The target was a toxin of the RelE/ParE family, from a type II toxin-antitoxin system of Pseudomonadota. Its binding site combined a stretch of β-strands with neighbouring loops, and the binder was a nanobody (VHH) of 121 residues.

Target sequence: MKKIAYSKSSLKVLRRLPTNEAKRIAQKIEQYASDPQSMANNVKALTGSPYIRLRVGDWRVIMDDQGSVLEILKIGPRGSVYE

Starting binder: QLQLVESGGGLVQPGGSLRLSCAASGFTIIKYPTAWVRQPHGKGLEYIATISPKKGRTWYSDSVKGRFTISRDNAKNTLYLQMNSLKPEDTAMYYCARLALFDFEVEIEYKGQGTQVTVSS

Here is the predicted structure of the unmutated complex.
Amino acid sequence: MKKIAYSKSSLKVLRRLPTNEAKRIAQKIEQYASDPQSMANNVKALTGSPYIRLRVGDWRVIMDDQGSVLEILKIGPRGSVYE
Amino acid sequence: QLQLVESGGGLVQPGGSLRLSCAASGFTIIKYPTAWVRQPHGKGLEYIATISPKKGRTWYSDSVKGRFTISRDNAKNTLYLQMNSLKPEDTAMYYCARLALFDFEVEIEYKGQGTQVTVSS
Repeated sequence: MKKIAYSKSSLKVLRRLPTNEAKRIAQKIEQYASDPQSMANNVKALTGSPYIRLRVGDWRVIMDDQGSVLEILKIGPRGSVYE
Repeated sequence: QLQLVESGGGLVQPGGSLRLSCAASGFTIIKYPTAWVRQPHGKGLEYIATISPKKGRTWYSDSVKGRFTISRDNAKNTLYLQMNSLKPEDTAMYYCARLALFDFEVEIEYKGQGTQVTVSS
């Protein structure tokens, strides 16, 4: 299982969510961390970056899969405000 | 005012090397994802190499992986592209870009004027 590292912004989002939604997102991140192939239909490489995007229902997760470490960079609903 | 100024392009023979430079002003390059993108004449833009903020995680397109190296000099606020084993298909206008993550997609936020690289016998 990859070691999961959450960014401050991604933790802030999870803390604001209802417990069941936060758990659902976290479980899918952990599933990817344990077995990336099991999430293949929900993952897309972001061309032009080392990042991947994980889909969880209406939520999107930007991750940097560094091999032994999985860094969680951003979590938000589809159509989030630009940065 | 934010500026990205590319230099170092030119004419080179197949198998040759070039080093491109991009002087950034108006922002600190280590704080933002930055990239080299290219546009062959009459074609669309292609992302070729990216370096992440701070940690400097790199990404390369398959077309250049193993031949090109992206790097930066934080003291000079400058981005570099070392281009080795150049091929005629590498002929393009090369742009330095600051990237952003919009709506969970990678997009070009700012782009320079470009520097031409021509690989020809």

The target's strands presented Arg53, Arg60, Ile62, Asp64, Asp65 and Lys74 through Pro77, while its loops supplied Leu46 through Tyr51, Gln66 and Gly79. Numbering is sequential along each chain and follows no antibody scheme. Each round compared a variant with the template, the best design up to that point. All structures and binding effects were computed estimates that would need experimental confirmation.

## Round 1: position 59

The variant swapping binder tryptophan 59 to histidine was predicted to be a severely compromised binder. Trp59 had lain against the target loop from Thr47 to Pro50 and hydrogen-bonded to the Ser49 backbone. The variant could not be placed reliably, suggesting that histidine's smaller ring covered too little of this loop. The starting design remained the template.

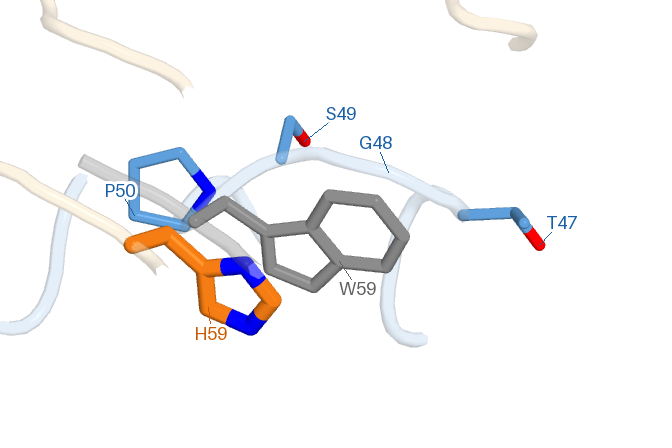
Tryptophan 59 to histidine beside target Thr47 through Pro50, with the old side chain gray, the new one orange and target residues blue. Here and below, any dashes link polar atoms that lie close in one sampled model; the text counts only contacts that most of the models share.

## Round 2: positions 59, 101 and 102

For tryptophan 59 to leucine, leucine 101 to phenylalanine and phenylalanine 102 to leucine, the computed effect on binding was strongly negative. Binder Leu101 had only grazed target Leu46, Ile62 and Glu83, as Phe102 had target Tyr82. No dependable pose emerged, and given round 1, losing Trp59 could have sufficed. The swaps were dropped.

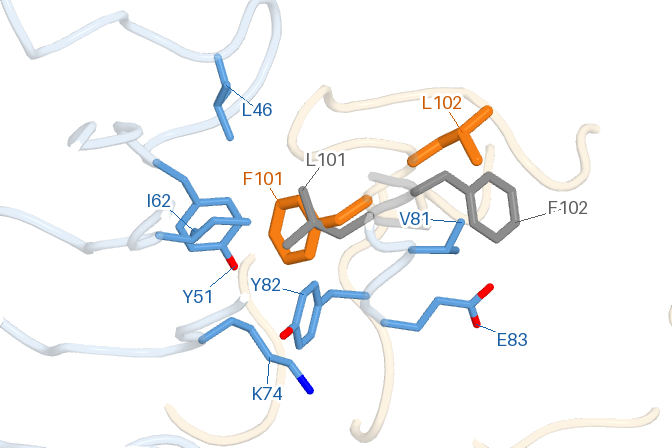
Leucine 101 to phenylalanine and phenylalanine 102 to leucine, near target Leu46, Ile62, Tyr82 and Glu83.

## Round 3: positions 101, 102 and 104

With leucine 101 to phenylalanine, phenylalanine 102 to isoleucine and phenylalanine 104 to glutamate, the nanobody was expected to bind far less tightly. Binder Phe104 had nestled among target Arg60, Ile62, Lys74, Ile75 and Gly76, its backbone hydrogen-bonded to Arg53. A carboxylate probably replaced that ring poorly despite the positive charges nearby, although the variant's uncertain placement left the cause open. The template stood.

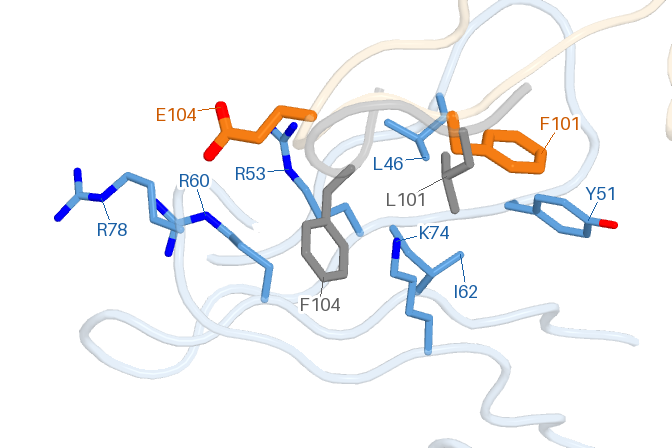
Phenylalanine 104 to glutamate and leucine 101 to phenylalanine, laid onto the template's pose near target Arg53, Arg60, Ile62 and Lys74.

## Round 4: positions 57 and 99

Arginine 57 to lysine with leucine 99 to valine left the predicted advantage with the template. Binder Arg57 had formed a salt bridge with target Asp64 and rested against Gln66, whereas Leu99 merely brushed target Gly48. The variant had no convincing pose. Lysine kept the charge but may have lacked suitable hydrogen-bonding geometry, though neither swap was tested alone.

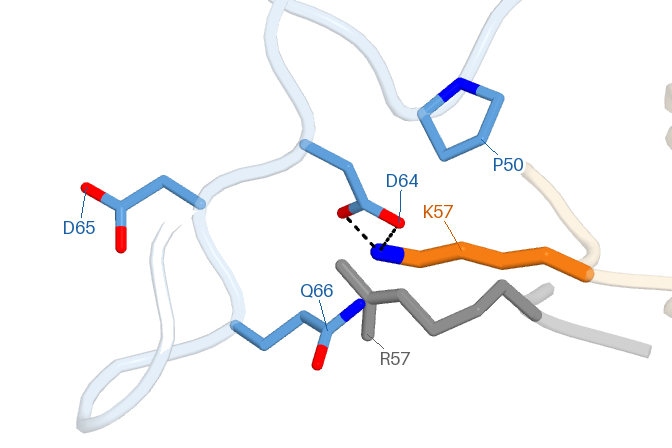
Arginine 57 to lysine, near target Pro50, Asp64, Asp65 and Gln66.

## Round 5: position 58

With threonine 58 swapped to leucine, modelled binding was stronger than for the template. Both side chains only skimmed target Pro50, so their own contacts did not explain the gain. Binder Thr50 picked up packing against target Gly48, perhaps through a small adjustment of the surrounding strands. This variant became the template.

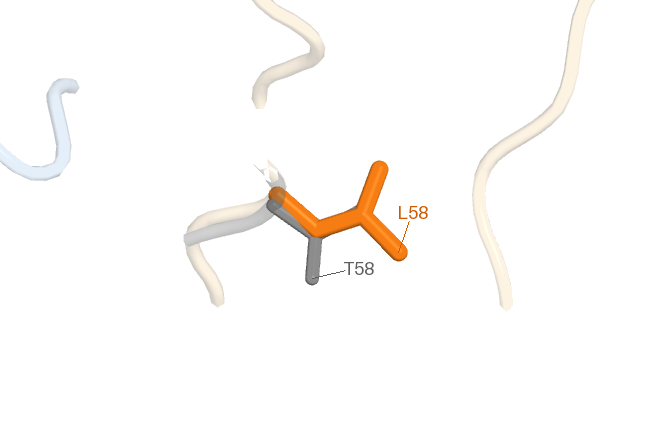
Threonine 58 to leucine, with no target residue close enough to be drawn.

## Round 6: positions 33 and 52

By the model's reckoning, proline 33 to aspartate with serine 52 to threonine made a stronger binder. Pro33 had lacked a steady partner, but Asp33 both hydrogen-bonded to and pressed against target Tyr51. Ser52 had scarcely reached that tyrosine, while Thr52, larger by a methyl group, met it and target Pro50. Either swap or both could have helped, and both were carried forward.

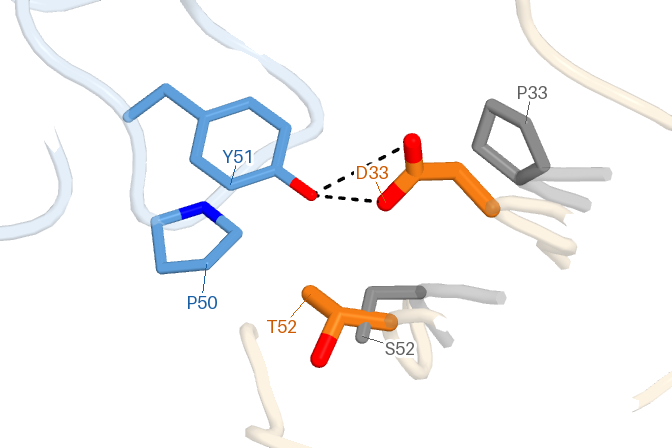
Serine 52 to threonine and proline 33 to aspartate, beside target Pro50 and Tyr51.

## Round 7: positions 59 and 105

The variant combining tryptophan 59 to histidine with glutamate 105 to tryptophan behaved in the model as a badly compromised binder. Binder Glu105 had formed salt bridges with target Lys44 and Arg53, which a neutral indole could not replace. No reliable pose was found, but the histidine swap had been damaging alone, so the cost at position 105 was unclear. Neither swap was kept.

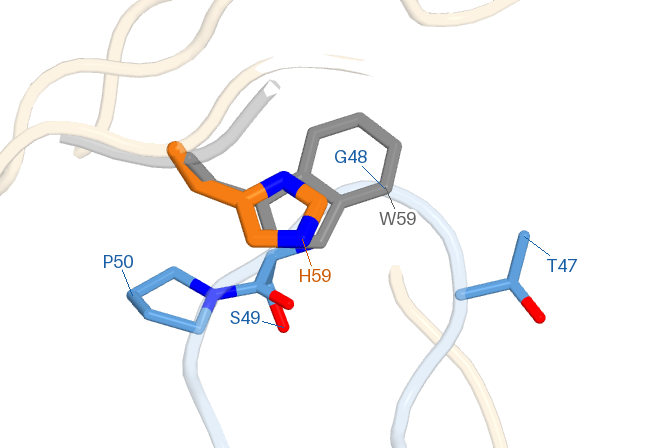
Tryptophan 59 to histidine, beside target Thr47, Gly48, Ser49 and Pro50.

## Round 8: positions 59, 101 and 104

Tryptophan 59 to serine, leucine 101 to valine and phenylalanine 104 to aspartate were together computed to be strongly negative for binding. Of the target loop, Ser59 reached only Pro50. Val101 added contacts with target Tyr51 and Tyr82, and Asp104 formed salt bridges with target Arg53 and Arg60, while binder Glu105 lost its bridge to Arg53. The new interactions apparently could not repay the loss of two aromatic side chains, and the template was retained.

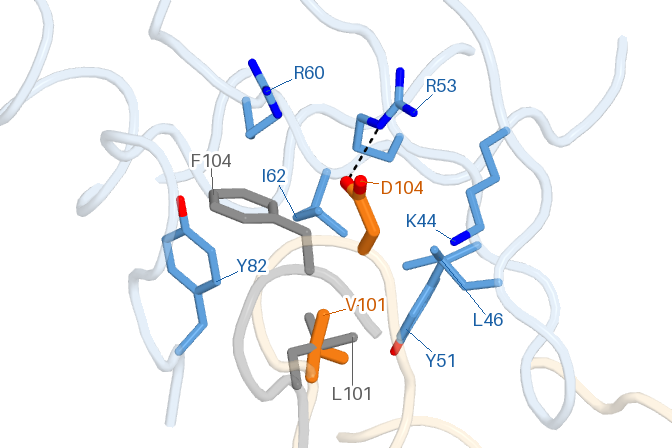
Phenylalanine 104 to aspartate and leucine 101 to valine, with the old binder laid onto the new pose near target Lys44, Tyr51, Arg53, Arg60 and Ile62.

## Round 9: position 106

With valine 106 swapped to serine, the nanobody was expected to bind less tightly. Val106 had made a hydrophobic contact with target Leu46, whereas Ser106 only brushed Leu46, Thr47 and Ser49. Binder Trp59 also lost touch with target Thr47, and binder Arg57 with target Pro50. This suggested that valine helped seat the whole loop, and it was kept.

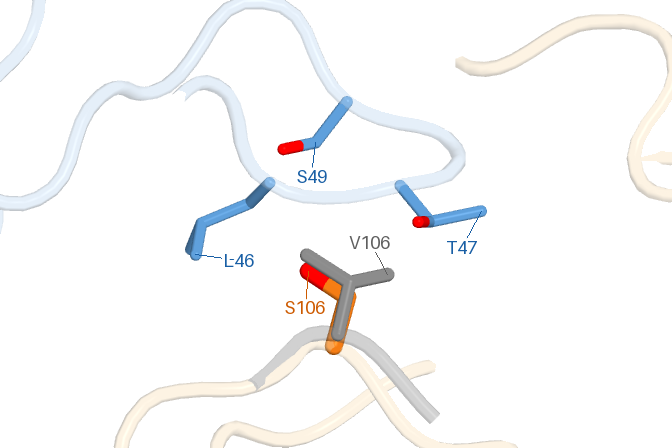
Valine 106 to serine, near target Leu46, Thr47 and Ser49.

## Round 10: positions 33, 55 and 59

Against aspartate 33 to threonine, lysine 55 to leucine and tryptophan 59 to threonine, the template held a large predicted advantage. The swaps removed the carboxylate bonded to target Tyr51, the amine paired with target Glu71 and the indole covering the loop. The variant could not be positioned with confidence. Loss of Trp59 was a likely contributor, though not separable from the rest.

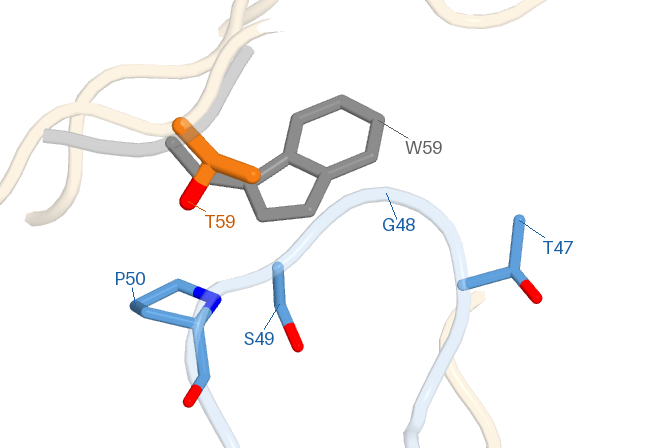
Tryptophan 59 to threonine, beside target Thr47 through Pro50.

## Round 11: positions 50, 103 and 104

With threonine 50 to serine, aspartate 103 to leucine and phenylalanine 104 to leucine in place, predicted binding was weaker. Binder Ser50 preserved the hydrogen bond to the target's Gly48 backbone, while Leu103 traded one to target Gly79 for packing against Ser80 and Tyr82. Leu104 still met target Arg53 and Arg60 but left Ile62 and Lys74 through Gly76 for Arg78 and Val81. Leucine thus seemed only a partial substitute for the ring, and the swaps were discarded.

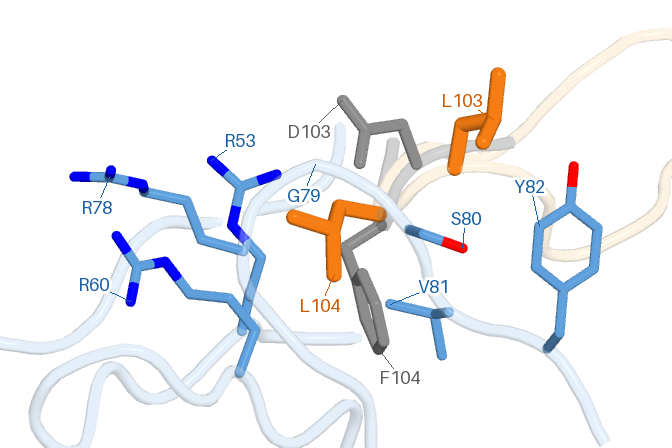
Phenylalanine 104 to leucine and aspartate 103 to leucine, near target Arg53, Arg60 and Arg78 through Tyr82.

## Round 12: positions 57, 58 and 102

The model rated the variant with arginine 57 to tyrosine, leucine 58 to arginine and phenylalanine 102 to arginine a weaker binder. Tyr57 still touched target Asp64 and Gln66 and hydrogen-bonded to Glu71, but the Asp64 salt bridge and Pro50 contact were gone. Neither new arginine found a steady partner. Losing the bond to Asp64 or the favourable Leu58 may have mattered, and the template was unchanged.

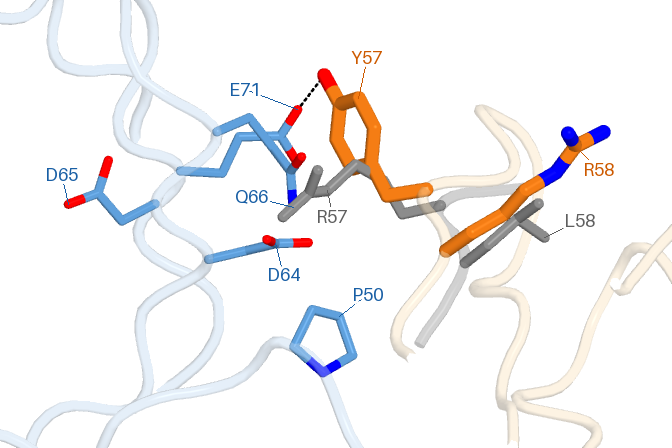
Arginine 57 to tyrosine and leucine 58 to arginine, near target Pro50, Asp64, Gln66 and Glu71.

## Round 13: position 52

The threonine 52 to methionine variant was modelled as a compromised binder. Met52 lay against target Pro50 and Tyr51 just as Thr52 had, so the contacts offered no explanation. A long, flexible side chain may have fitted less comfortably than a compact one. Thr52 stayed.

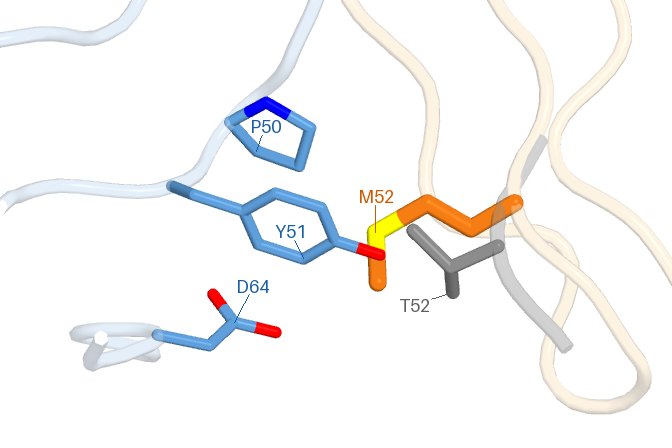
Threonine 52 to methionine, near target Pro50, Tyr51 and Asp64.

## Round 14: positions 55, 57 and 58

For lysine 55 to tyrosine, arginine 57 to valine and leucine 58 to valine, the computed outcome was sharply negative for binding. Tyr55 leaned on target Gln66 and Glu71, and Val57 on target Pro50 and Gln66, but the salt bridges to Glu71 and Asp64 had disappeared. Val58 made no steady contact. Packing alone probably served this acidic patch poorly, and none of the swaps was retained.

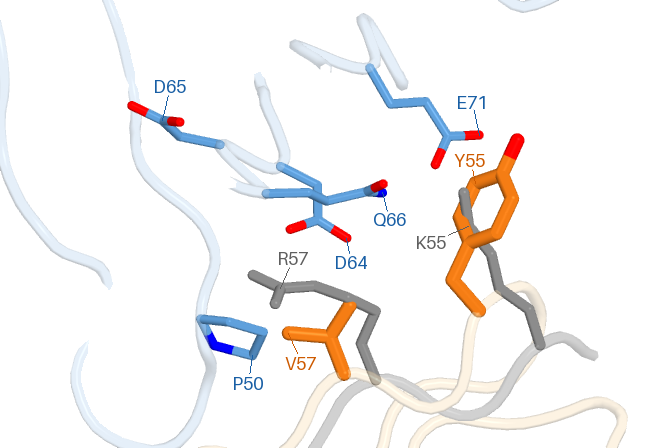
Arginine 57 to valine and lysine 55 to tyrosine, near target Pro50, Asp64, Gln66 and Glu71.

## Round 15: positions 57, 101 and 102

With arginine 57 to histidine, leucine 101 to isoleucine and phenylalanine 102 to isoleucine, the nanobody was expected to bind more tightly. His57 kept the packing against target Pro50, Asp64 and Gln66 and hydrogen-bonded to Asp64, suggesting that a salt bridge was not required. Ile101 retained target Ile62 and added Tyr51, along with a hydrogen bond from its own backbone to Lys74. Ile102 had no steady partner, and binder Asp103 lost its bond to target Gly79. All three swaps entered the template, their separate contributions unresolved.

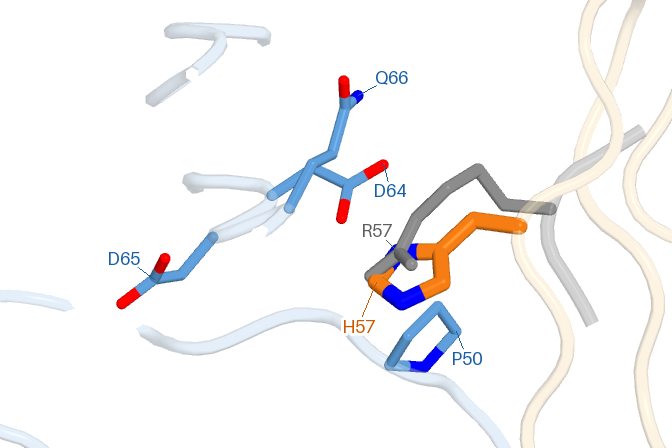
Arginine 57 to histidine, near target Pro50, Asp64, Asp65 and Gln66.

## Round 16: positions 52 and 103

Threonine 52 to aspartate with aspartate 103 to isoleucine left the template far ahead in predicted binding. Thr52 had sat against target Pro50 and Tyr51, while Asp103 by then only grazed target Gly79. No trustworthy pose was obtained. A charge beside those two rings may have been costly, but the isoleucine could not be ruled out.

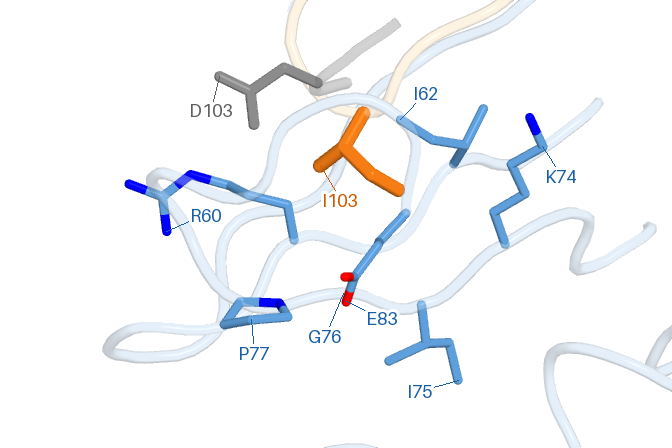
Aspartate 103 to isoleucine, with target Arg60, Ile62, Lys74 through Pro77 and Glu83.

## Round 17: positions 33 and 104

With aspartate 33 to histidine and phenylalanine 104 to asparagine in place, modelled binding was much weaker. His33 preserved both the hydrogen bond and the packing with target Tyr51. Asn104, however, kept only target Arg60 and Ile62, losing Lys74 through Gly76 and the backbone bond to Arg53. Binder His57 and Ile101 also shed packing. The contacts pointed to position 104 as the likelier cause, and the template stood.

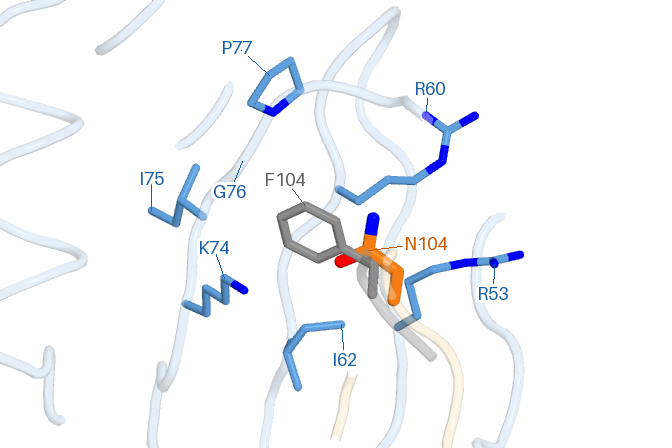
Phenylalanine 104 to asparagine, among target Arg53, Arg60, Ile62 and Lys74 through Pro77.

## Round 18: position 55

By the model's reckoning, the lysine 55 to tyrosine variant was about as good a binder as the template. In this template Lys55 no longer paired with target Glu71 and scarcely reached Gln66. Tyr55 settled against Gln66 without evident benefit, as might be expected at the rim of an interface. Lysine was kept.

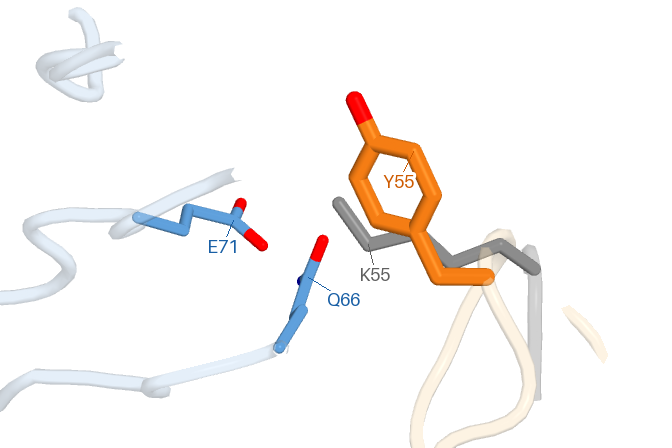
Lysine 55 to tyrosine, near target Gln66 and Glu71.

## The final design and what the target favoured

The best design was the round 15 variant, predicted to bind far better than the start. It carried threonine 58 to leucine, proline 33 to aspartate, serine 52 to threonine, arginine 57 to histidine, leucine 101 to isoleucine and phenylalanine 102 to isoleucine. Its interface was modelled with confidence.

Final binder: QLQLVESGGGLVQPGGSLRLSCAASGFTIIKYDTAWVRQPHGKGLEYIATITPKKGHLWYSDSVKGRFTISRDNAKNTLYLQMNSLKPEDTAMYYCARLAIIDFEVEIEYKGQGTQVTVSS

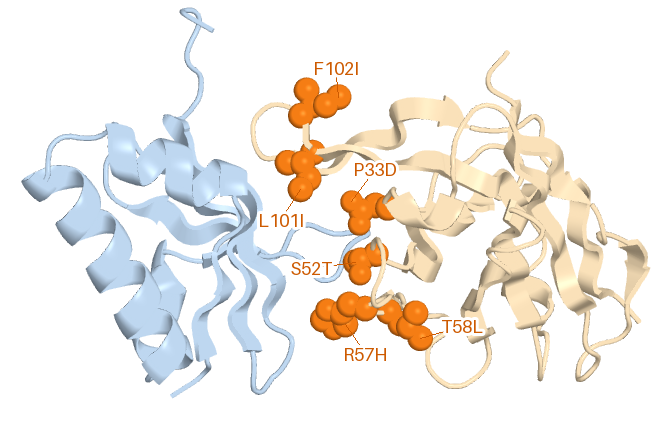
The whole final complex, with the target pale blue, the binder pale orange and side chains that differ from the start as orange spheres.

The predictions favoured two aromatic anchors on the binder: Trp59 across the target loop from Thr47 to Pro50, and Phe104 against target Arg60, Ile62 and Lys74 through Gly76. Every variant lacking either fared worse, although only Trp59 was replaced alone. Around the loop they favoured hydrophobic Val106 against target Leu46, compact Thr52 against target Pro50 and Tyr51, and a hydrogen-bonding partner for Tyr51 at binder position 33. Leu58 helped despite little direct contact.

The best design also offered target Asp64 a hydrogen bond from His57 and set nonpolar Ile101 against target Tyr51 and Ile62. It kept binder Tyr47 and Thr50 on target Gly48, and Glu105 paired with target Arg53, while binder positions 55 and 102 appeared peripheral. The predictions argued against shrinking Trp59, or placing serine at 106 or methionine at 52. From combined swaps, they also argued against leaving target Asp64 without a polar partner, and against a polar or acidic residue at binder position 104, however inviting the nearby arginines looked.